Side-chain changes in a minibinder directed at an AMP-activated protein kinase glycogen-binding domain-containing protein

The binder covers an exposed strand edge, the largely nonpolar patch beside it and a stretch near the target's amino terminus. The target is an AMP-activated protein kinase glycogen-binding domain-containing protein from Neocallimastigaceae, possibly a single domain of it. All structures and outcomes described are computed by a predictive model and may not reflect real binding.

Target sequence: MPLNLVEHTITYSSASAKSVKLVGKFGNWTGCMDMKKEEGDGDDCMNYYHSKVFVPEGCTIKYKFFVNNKHWGFDPYIESTIDDDGFRVNITQVSSDTEESDAD

Starting design, 70 residues: SDYDDWYNFFVPNSKTNDLFPVEIGEKGASQELRKKYSKKELKEIRKYLKKNAPKRVRDKALKIIDEALQ

The two are predicted to dock like this:
Amino acid sequence: MPLNLVEHTITYSSASAKSVKLVGKFGNWTGCMDMKKEEGDGDDCMNYYHSKVFVPEGCTIKYKFFVNNKHWGFDPYIESTIDDDGFRVNITQVSSDTEESDAD
Amino acid sequence: SDYDDWYNFFVPNSKTNDLFPVEIGEKGASQELRKKYSKKELKEIRKYLKKNAPKRVRDKALKIIDEALQ
């Protein structure tokens, strides 16, 4: 099952986030990383953060966000589940190998 | 695009099926990888990236790993 590494970008946005850490379980790896704030000196209502990752194709990743070193969060626009500790986390399978038509 | 300079590769460990986090693009990335991983681990990471990293980012990643192995 070793496969090519595939790019996936994890994002988080919040009007009040001054820092965001991604806390993840990617396969058997568990750990955290600081998310990079997207450049935008123009102030809108939201702060946008991202982490660009390359994971093996088909890898299921679970993740949550630790905001301002204080509060846990998840992205409500991404599929989520309840983890073993009872926290709501996002869950993503990073790609399928199914290629249908060349639309787009 | 313009912020493709910073990547985290998660490379499988052949023994444990754990993923090695490999951060590329920051100044000092090779020094940090040298602190994190043994030479044996770095060679394993290099072998995997050479075969499996997307072509767009492969050469940059391999250069950093090679510097870490010096």
């Amino acid at each position: 099952m070793p496969l090519n590494l595939v790019e996936h970008t994890i994002t988080y946005s919040s009007a009040s986030a001054k820092s965001v850490k991604l806390v993840g379980k990617f396969g058997n790896w568990t750990g955290c990383m600081d998310m990079k704030k997207e450049e935008g000196d123009g102030d809108d209502c939201m702060n946008y953060y991202h982490s660009k990752v390359f994971v093996p194709e088909g890898c299921t990743i679970k993740y949550k966000f630790f905001v301002n070193n204080k509060h846990w969060g998840f992205d409500p626009y991404i599929e989520s589940t309840i983890d073993d500790d009872g926290f709501r986390v996002n869950i993503t399978q990073v790609s399928s190998d199914t290629e249908e038509s060349d639309a787009d | 695009s313009d912020y493709d300079d910073w990547y985290n590769f998660f490379v499988p460990n052949s023994k444990t099926n754990d993923l090695f986090p490999v951060e590329i693009g920051e100044k000092g990335a090779s020094q940090e990888l040298r602190k994190k991983y043994s030479k044996k681990e770095l060679k394993e990471i290099r072998k995997y990236l050479k075969k499996n990293a997307p072509k767009r980012v492969r050469d940059k990643a391999l250069k950093i790993i090679d510097e870490a192995l010096q």

The binder's first strand pairs with the target through backbone hydrogen bonds from Asn8 and Phe10 to target Lys52 and Phe54. Its second strand lies over target Phe26 and Trp29, while its second helix and the following loop meet target Leu5, Glu7 and Phe54. Each candidate is made from the working design, the best so far, which is initially the starting design.

(1) The p.Phe9Tyr/p.Phe10Met candidate is assessed against the working design, and its predicted binding is far worse. Binder Phe9 originally rests on target Leu5 and Phe54, and Phe10 sits among target Phe26, Trp29, Met33, Val53 and Val55. The candidate cannot be placed reliably. Either the added hydroxyl or the lost ring could disturb this nonpolar packing.

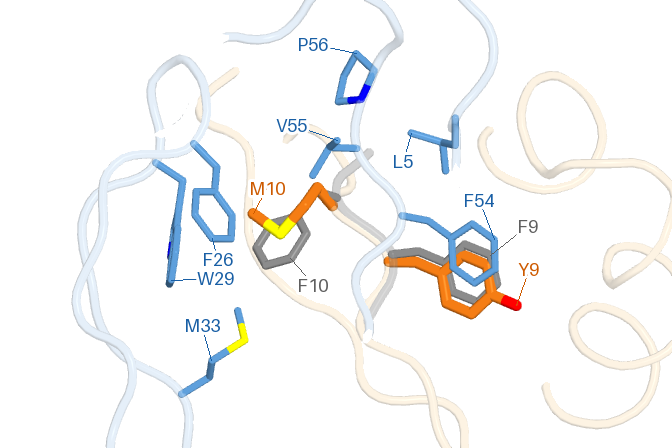
The p.Phe9Tyr/p.Phe10Met changes, with old side chains gray, new ones orange and target residues, including Leu5, Phe26, Trp29 and Phe54, blue. These views use one predicted model apiece and draw its polar contacts as dashes; only those that persist from model to model count as bonds in the text.

(2) For p.Phe9Met, the modelled effect on binding is favorable. Methionine keeps the first strand's contacts with target Leu5 and Phe54, so the contacts alone do not explain the gain. A flexible nonpolar chain may fit between them more easily than a rigid ring. Met9 enters the working design.

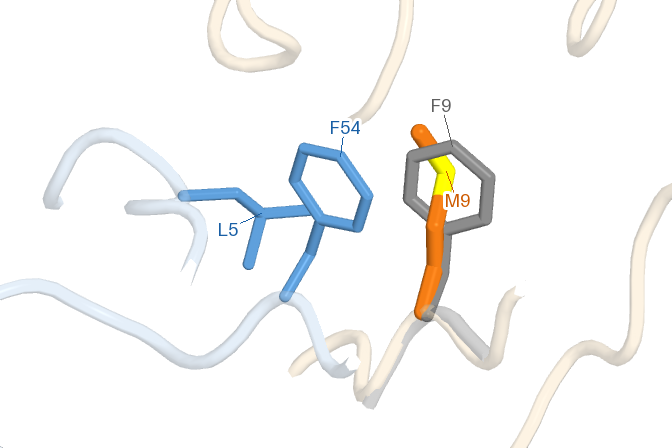
The p.Phe9Met change beside target Leu5 and Phe54.

(3) Versus the working design, p.Leu49His is predicted to bind far worse. Binder Leu49, in the second helix, only grazes target Leu5, yet histidine leaves the complex without a dependable arrangement. Leucine may support the helix's own packing in a way that a polar ring cannot.

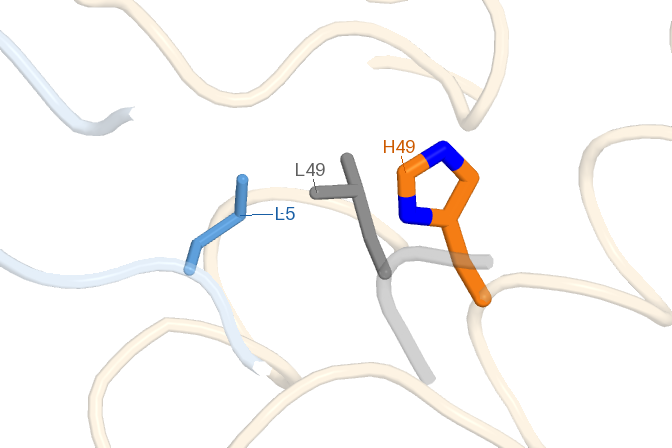
The p.Leu49His candidate laid onto the earlier design's pose, near target Leu5.

(4) The p.Asn8Glu candidate is set against the working design, and its computed binding is inferior. Both residues make the same backbone hydrogen bonds to target Lys52 and Phe54, leaving the decline unexplained by contacts. The new negative charge gains no salt bridge with that lysine.

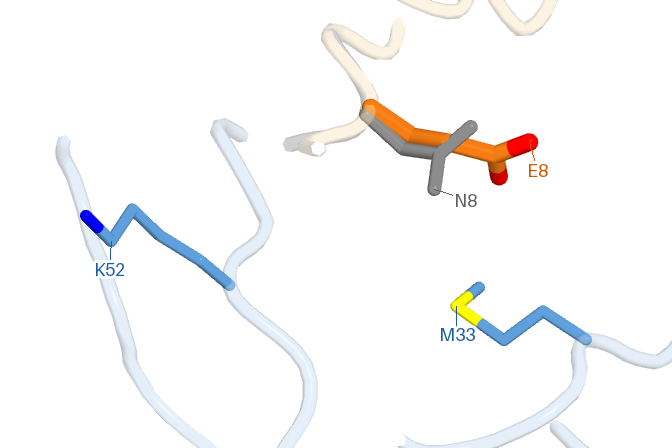
The p.Asn8Glu change with target Met33 and Lys52.

(5) The p.Trp6Tyr/p.Pro21Val/p.Lys51Asn candidate is compared with the working design, and its predicted binding is better. Binder positions 6, in a loop, and 51, in the second helix, remain at the fringe of the interface. Val21 rests on target Trp29 as proline did. Binder Asp18 gains contact with that tryptophan, while Leu19 leaves target Pro56. Valine generally suits a strand better than proline, although no single change can be credited. All three are carried forward.

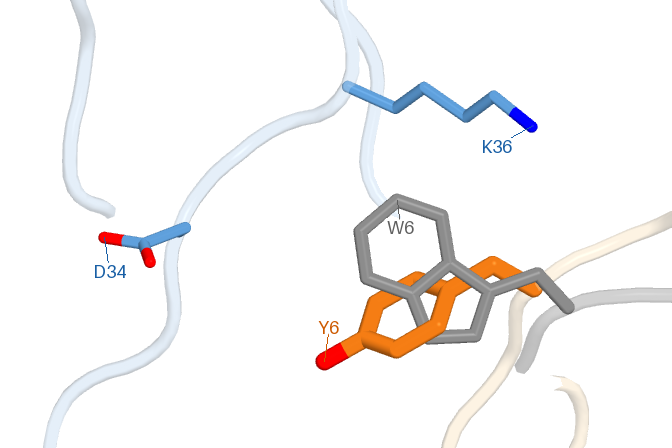
The p.Trp6Tyr change near target Asp34 and Lys36.

(6) For p.Phe10Met/p.Val57Phe, the expected effect on binding is strongly unfavorable. Met10 preserves the backbone hydrogen bond and most of the packing but no longer reaches target Trp29, and binder Asn17 loses its hydrogen bond to target Asn28. Loop position 57 touches target Phe54 with either side chain. Loss of the ring at position 10 is a plausible cause, though added bulk at 57 may contribute.

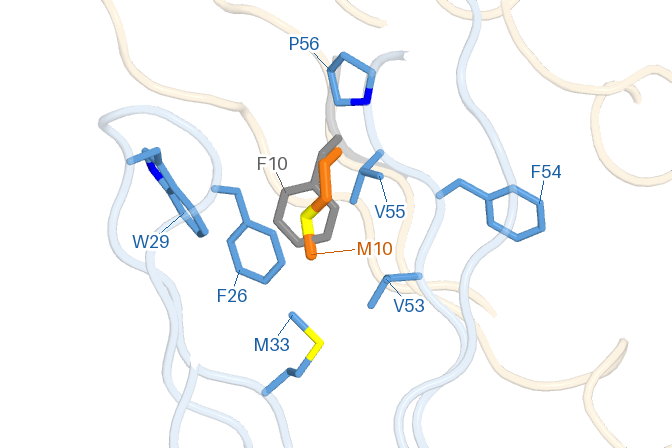
The p.Phe10Met change among target residues including Phe26, Trp29, Met33 and Val55.

(7) Versus the working design, p.Tyr7Phe/p.Asn17Gly is predicted to bind better. Phe7 stays against target Lys52 and Phe54, and Gly17, in the second strand, keeps the backbone hydrogen bond to target Asn28. Target Lys36 gains packing from binder Tyr6 and a salt bridge from binder Glu26, while Asp18 stops packing against target Trp29. The removed hydroxyl and amide thus appear dispensable, though their separate effects are unknown. Both changes join the working design.

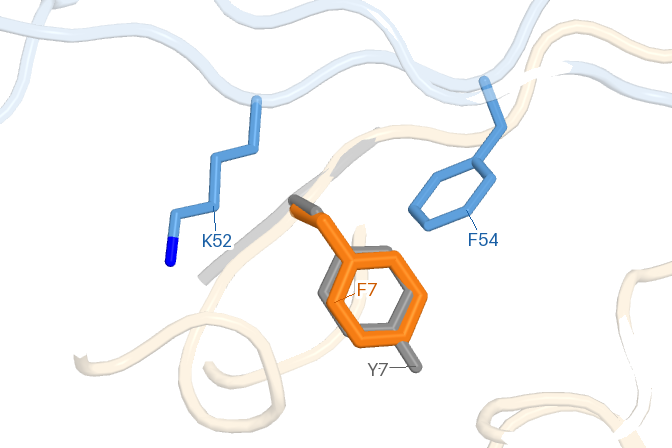
The p.Tyr7Phe change beside target Lys52 and Phe54.

(8) Set against the working design, p.Asp18Pro/p.Tyr48Phe/p.Leu49Val is markedly inferior in modelled binding. Beforehand, binder Asp18 and Tyr48 hydrogen-bond to the backbones of target Trp29 and Leu3, respectively. The candidate has no trustworthy placement. Its changes remove both polar groups and shorten the side chain at 49, and any of these could be responsible.

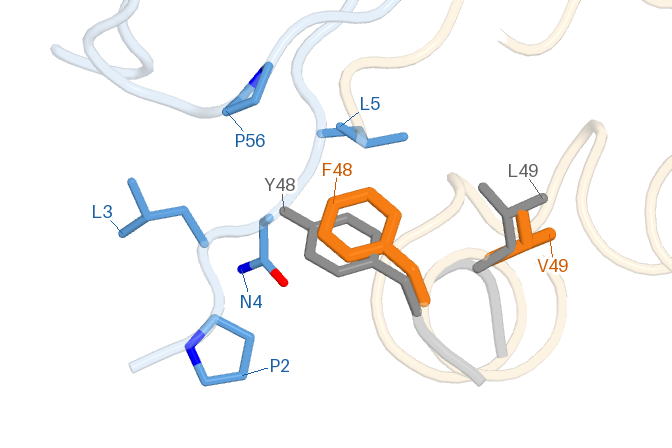
The p.Tyr48Phe/p.Leu49Val changes laid onto the earlier design's pose, with target Pro2 through Leu5 and Pro56.

(9) The p.Phe10Ile candidate is assessed against the working design, and its predicted binding is far worse. Isoleucine retains the strand pairing and touches target Phe26 and Val55, but loses target Trp29, Met33 and Val53. The hydrogen bonds from binder Gly17 and Asp18 also disappear. This isolated change suggests that nonpolar character is insufficient here and that the patch needs the reach of a broad ring.

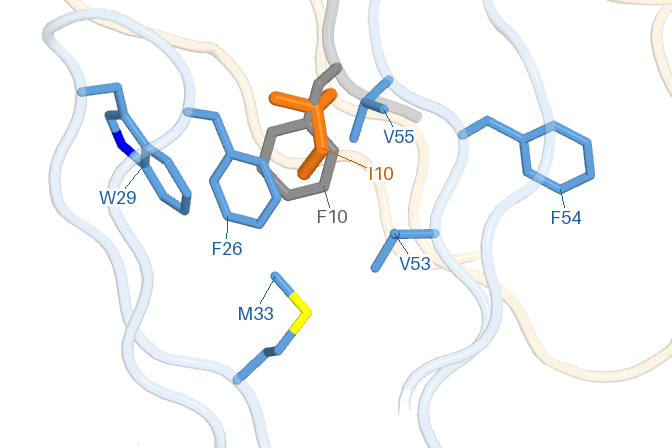
The p.Phe10Ile change among target residues including Phe26, Trp29, Met33 and Val53.

(10) For p.Phe7Asp/p.Tyr48Ile, the computed effect on binding is strongly unfavorable. Binder Phe7 ordinarily covers target Lys52 and Phe54, while Tyr48 lies against target Pro2 and Leu5 and bonds to the Leu3 backbone. No reliable complex emerges without these two rings. A charge beside target Phe54 and the lost tyrosine contacts are both possible causes.

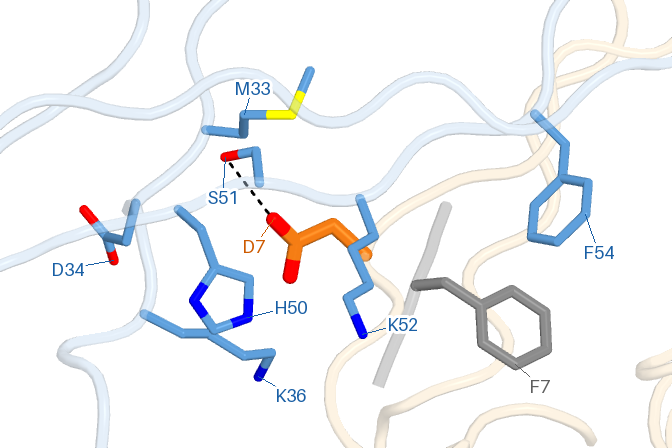
The p.Phe7Asp change with nearby target residues, including Lys36, Lys52 and Phe54.

(11) Versus the working design, p.Met9Phe is expected to bind worse. The restored phenylalanine meets target Leu5 and Phe54, just as methionine does. The result agrees with candidate 2 and indicates that the preference for methionine survives the intervening changes.

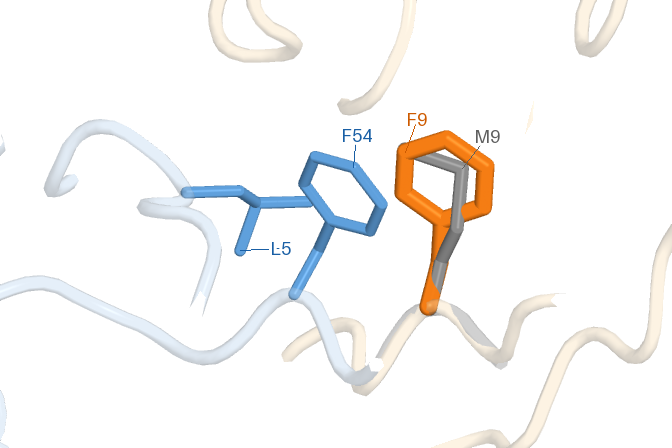
The p.Met9Phe change beside target Leu5 and Phe54.

(12) The p.Ser1Trp/p.Gly17Glu candidate is set against the working design, and its predicted binding is inferior. Binder position 1 makes no lasting target contact in either form. Glu17 touches and hydrogen-bonds to target Asn28 in place of glycine's backbone bond, while binder Asp18 trades its hydrogen bond to target Trp29 for packing. A side chain at 17 may shift the second strand, but an effect of Trp1 is not excluded.

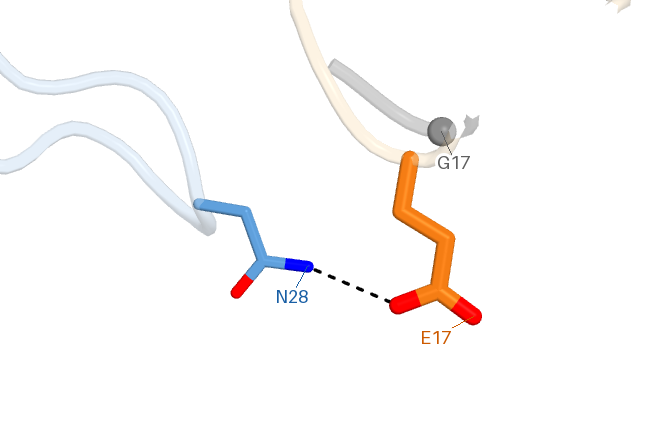
The p.Gly17Glu change next to target Asn28.

(13) The p.Gly17Tyr candidate is compared with the working design, and its modelled binding is far worse. Glycine bonds through its backbone to target Asn28, whereas the tyrosine candidate cannot be positioned with confidence. This position may require a backbone shape or close approach that a large ring hinders.

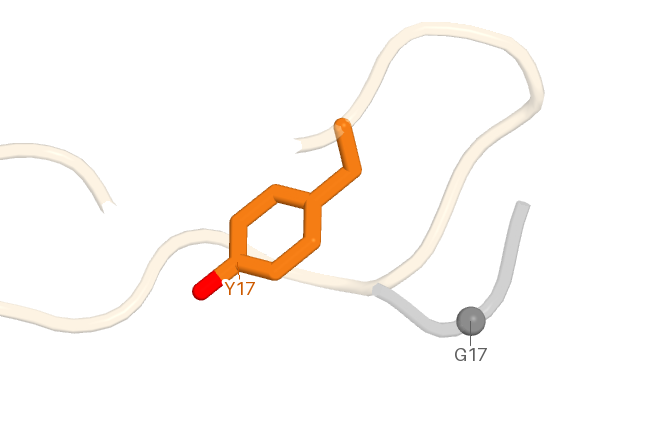
The p.Gly17Tyr candidate laid onto the earlier design's pose, with no target residue near enough to be drawn.

(14) For p.Leu49Phe, the predicted effect on binding is strongly unfavorable. Phenylalanine meets target Leu5 more fully than leucine, and binder Tyr3 gains contact with target His50, but Asp18 loses its hydrogen bond to target Trp29. Together with candidate 3, this suggests that leucine's fit within the binder matters more than added target contact.

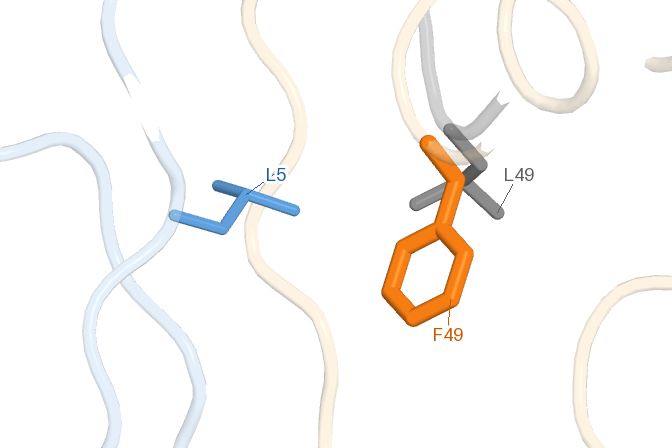
The p.Leu49Phe change beside target Leu5.

(15) Versus the working design, p.Asn52Thr/p.Pro54Ile is computed to bind far worse. Binder Asn52 touches target Leu3 and shares a backbone hydrogen bond with target Leu5, and threonine does neither. Ile54 keeps proline's contacts with target Leu5 and Phe54 and adds target Val6. Binder Asp18 again loses its hydrogen bond. Either branched residue could reshape the junction of helix and loop.

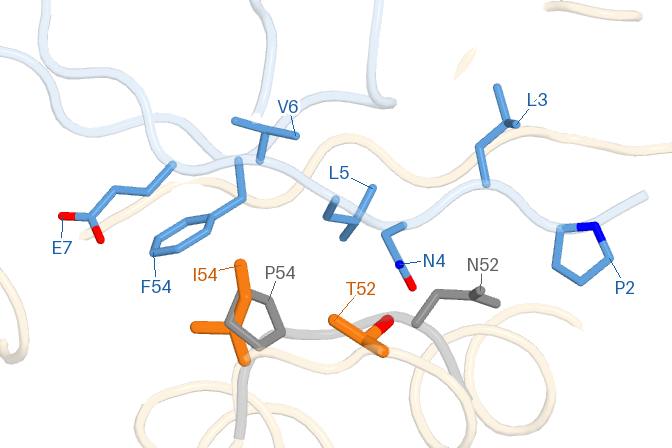
The p.Asn52Thr/p.Pro54Ile changes with target Pro2 through Glu7 and Phe54.

(16) Set against the working design, p.Tyr3Asn is essentially indistinguishable in predicted binding. This loop residue exchanges packing against target Lys52 for a backbone hydrogen bond to it, and binder Tyr48 loses contact with target Pro2. The differences may offset one another or matter little. The working design keeps Tyr3.

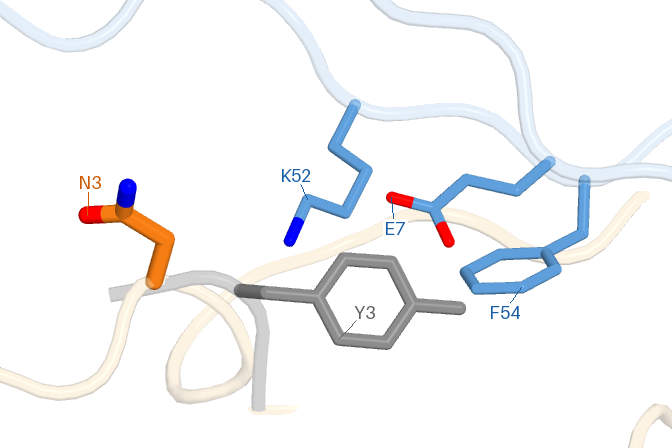
The p.Tyr3Asn change with target Glu7, Lys52 and Phe54.

The best design overall is candidate 7, which carries p.Trp6Tyr/p.Tyr7Phe/p.Phe9Met/p.Asn17Gly/p.Pro21Val/p.Lys51Asn relative to the start. Its interface is modelled with confidence, and its predicted binding is far better than that of the starting design.

Final sequence: SDYDDYFNMFVPNSKTGDLFVVEIGEKGASQELRKKYSKKELKEIRKYLKNNAPKRVRDKALKIIDEALQ

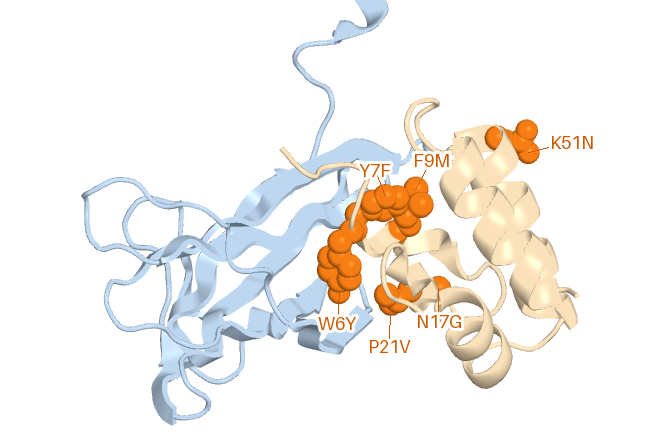
The whole final complex, with the target pale blue, the binder pale orange and side chains that differ from the start as orange spheres.

Against this target, the predictions favor a binder strand that pairs with the backbone of target Lys52 and Phe54 and presents nonpolar side chains: a ring at 7, methionine at 9 and phenylalanine at 10, reaching target Trp29 and Met33. In the second strand, they favor the hydrogen bonds from Gly17 and Asp18 to target Asn28 and Trp29, with Val21 alongside, although glycine and valine each arrive with other changes. Around target Leu5, they favor retaining binder Leu49 and, on evidence from combined changes, Tyr48, Asn52 and Pro54.

The predictions disfavor isoleucine and probably methionine at 10, glutamate at 8, bulk at 17 and rings at 49, while loop position 3 accepts either tyrosine or asparagine. Added packing brings no predicted benefit in candidates that also lose hydrogen bonds to the target's backbone.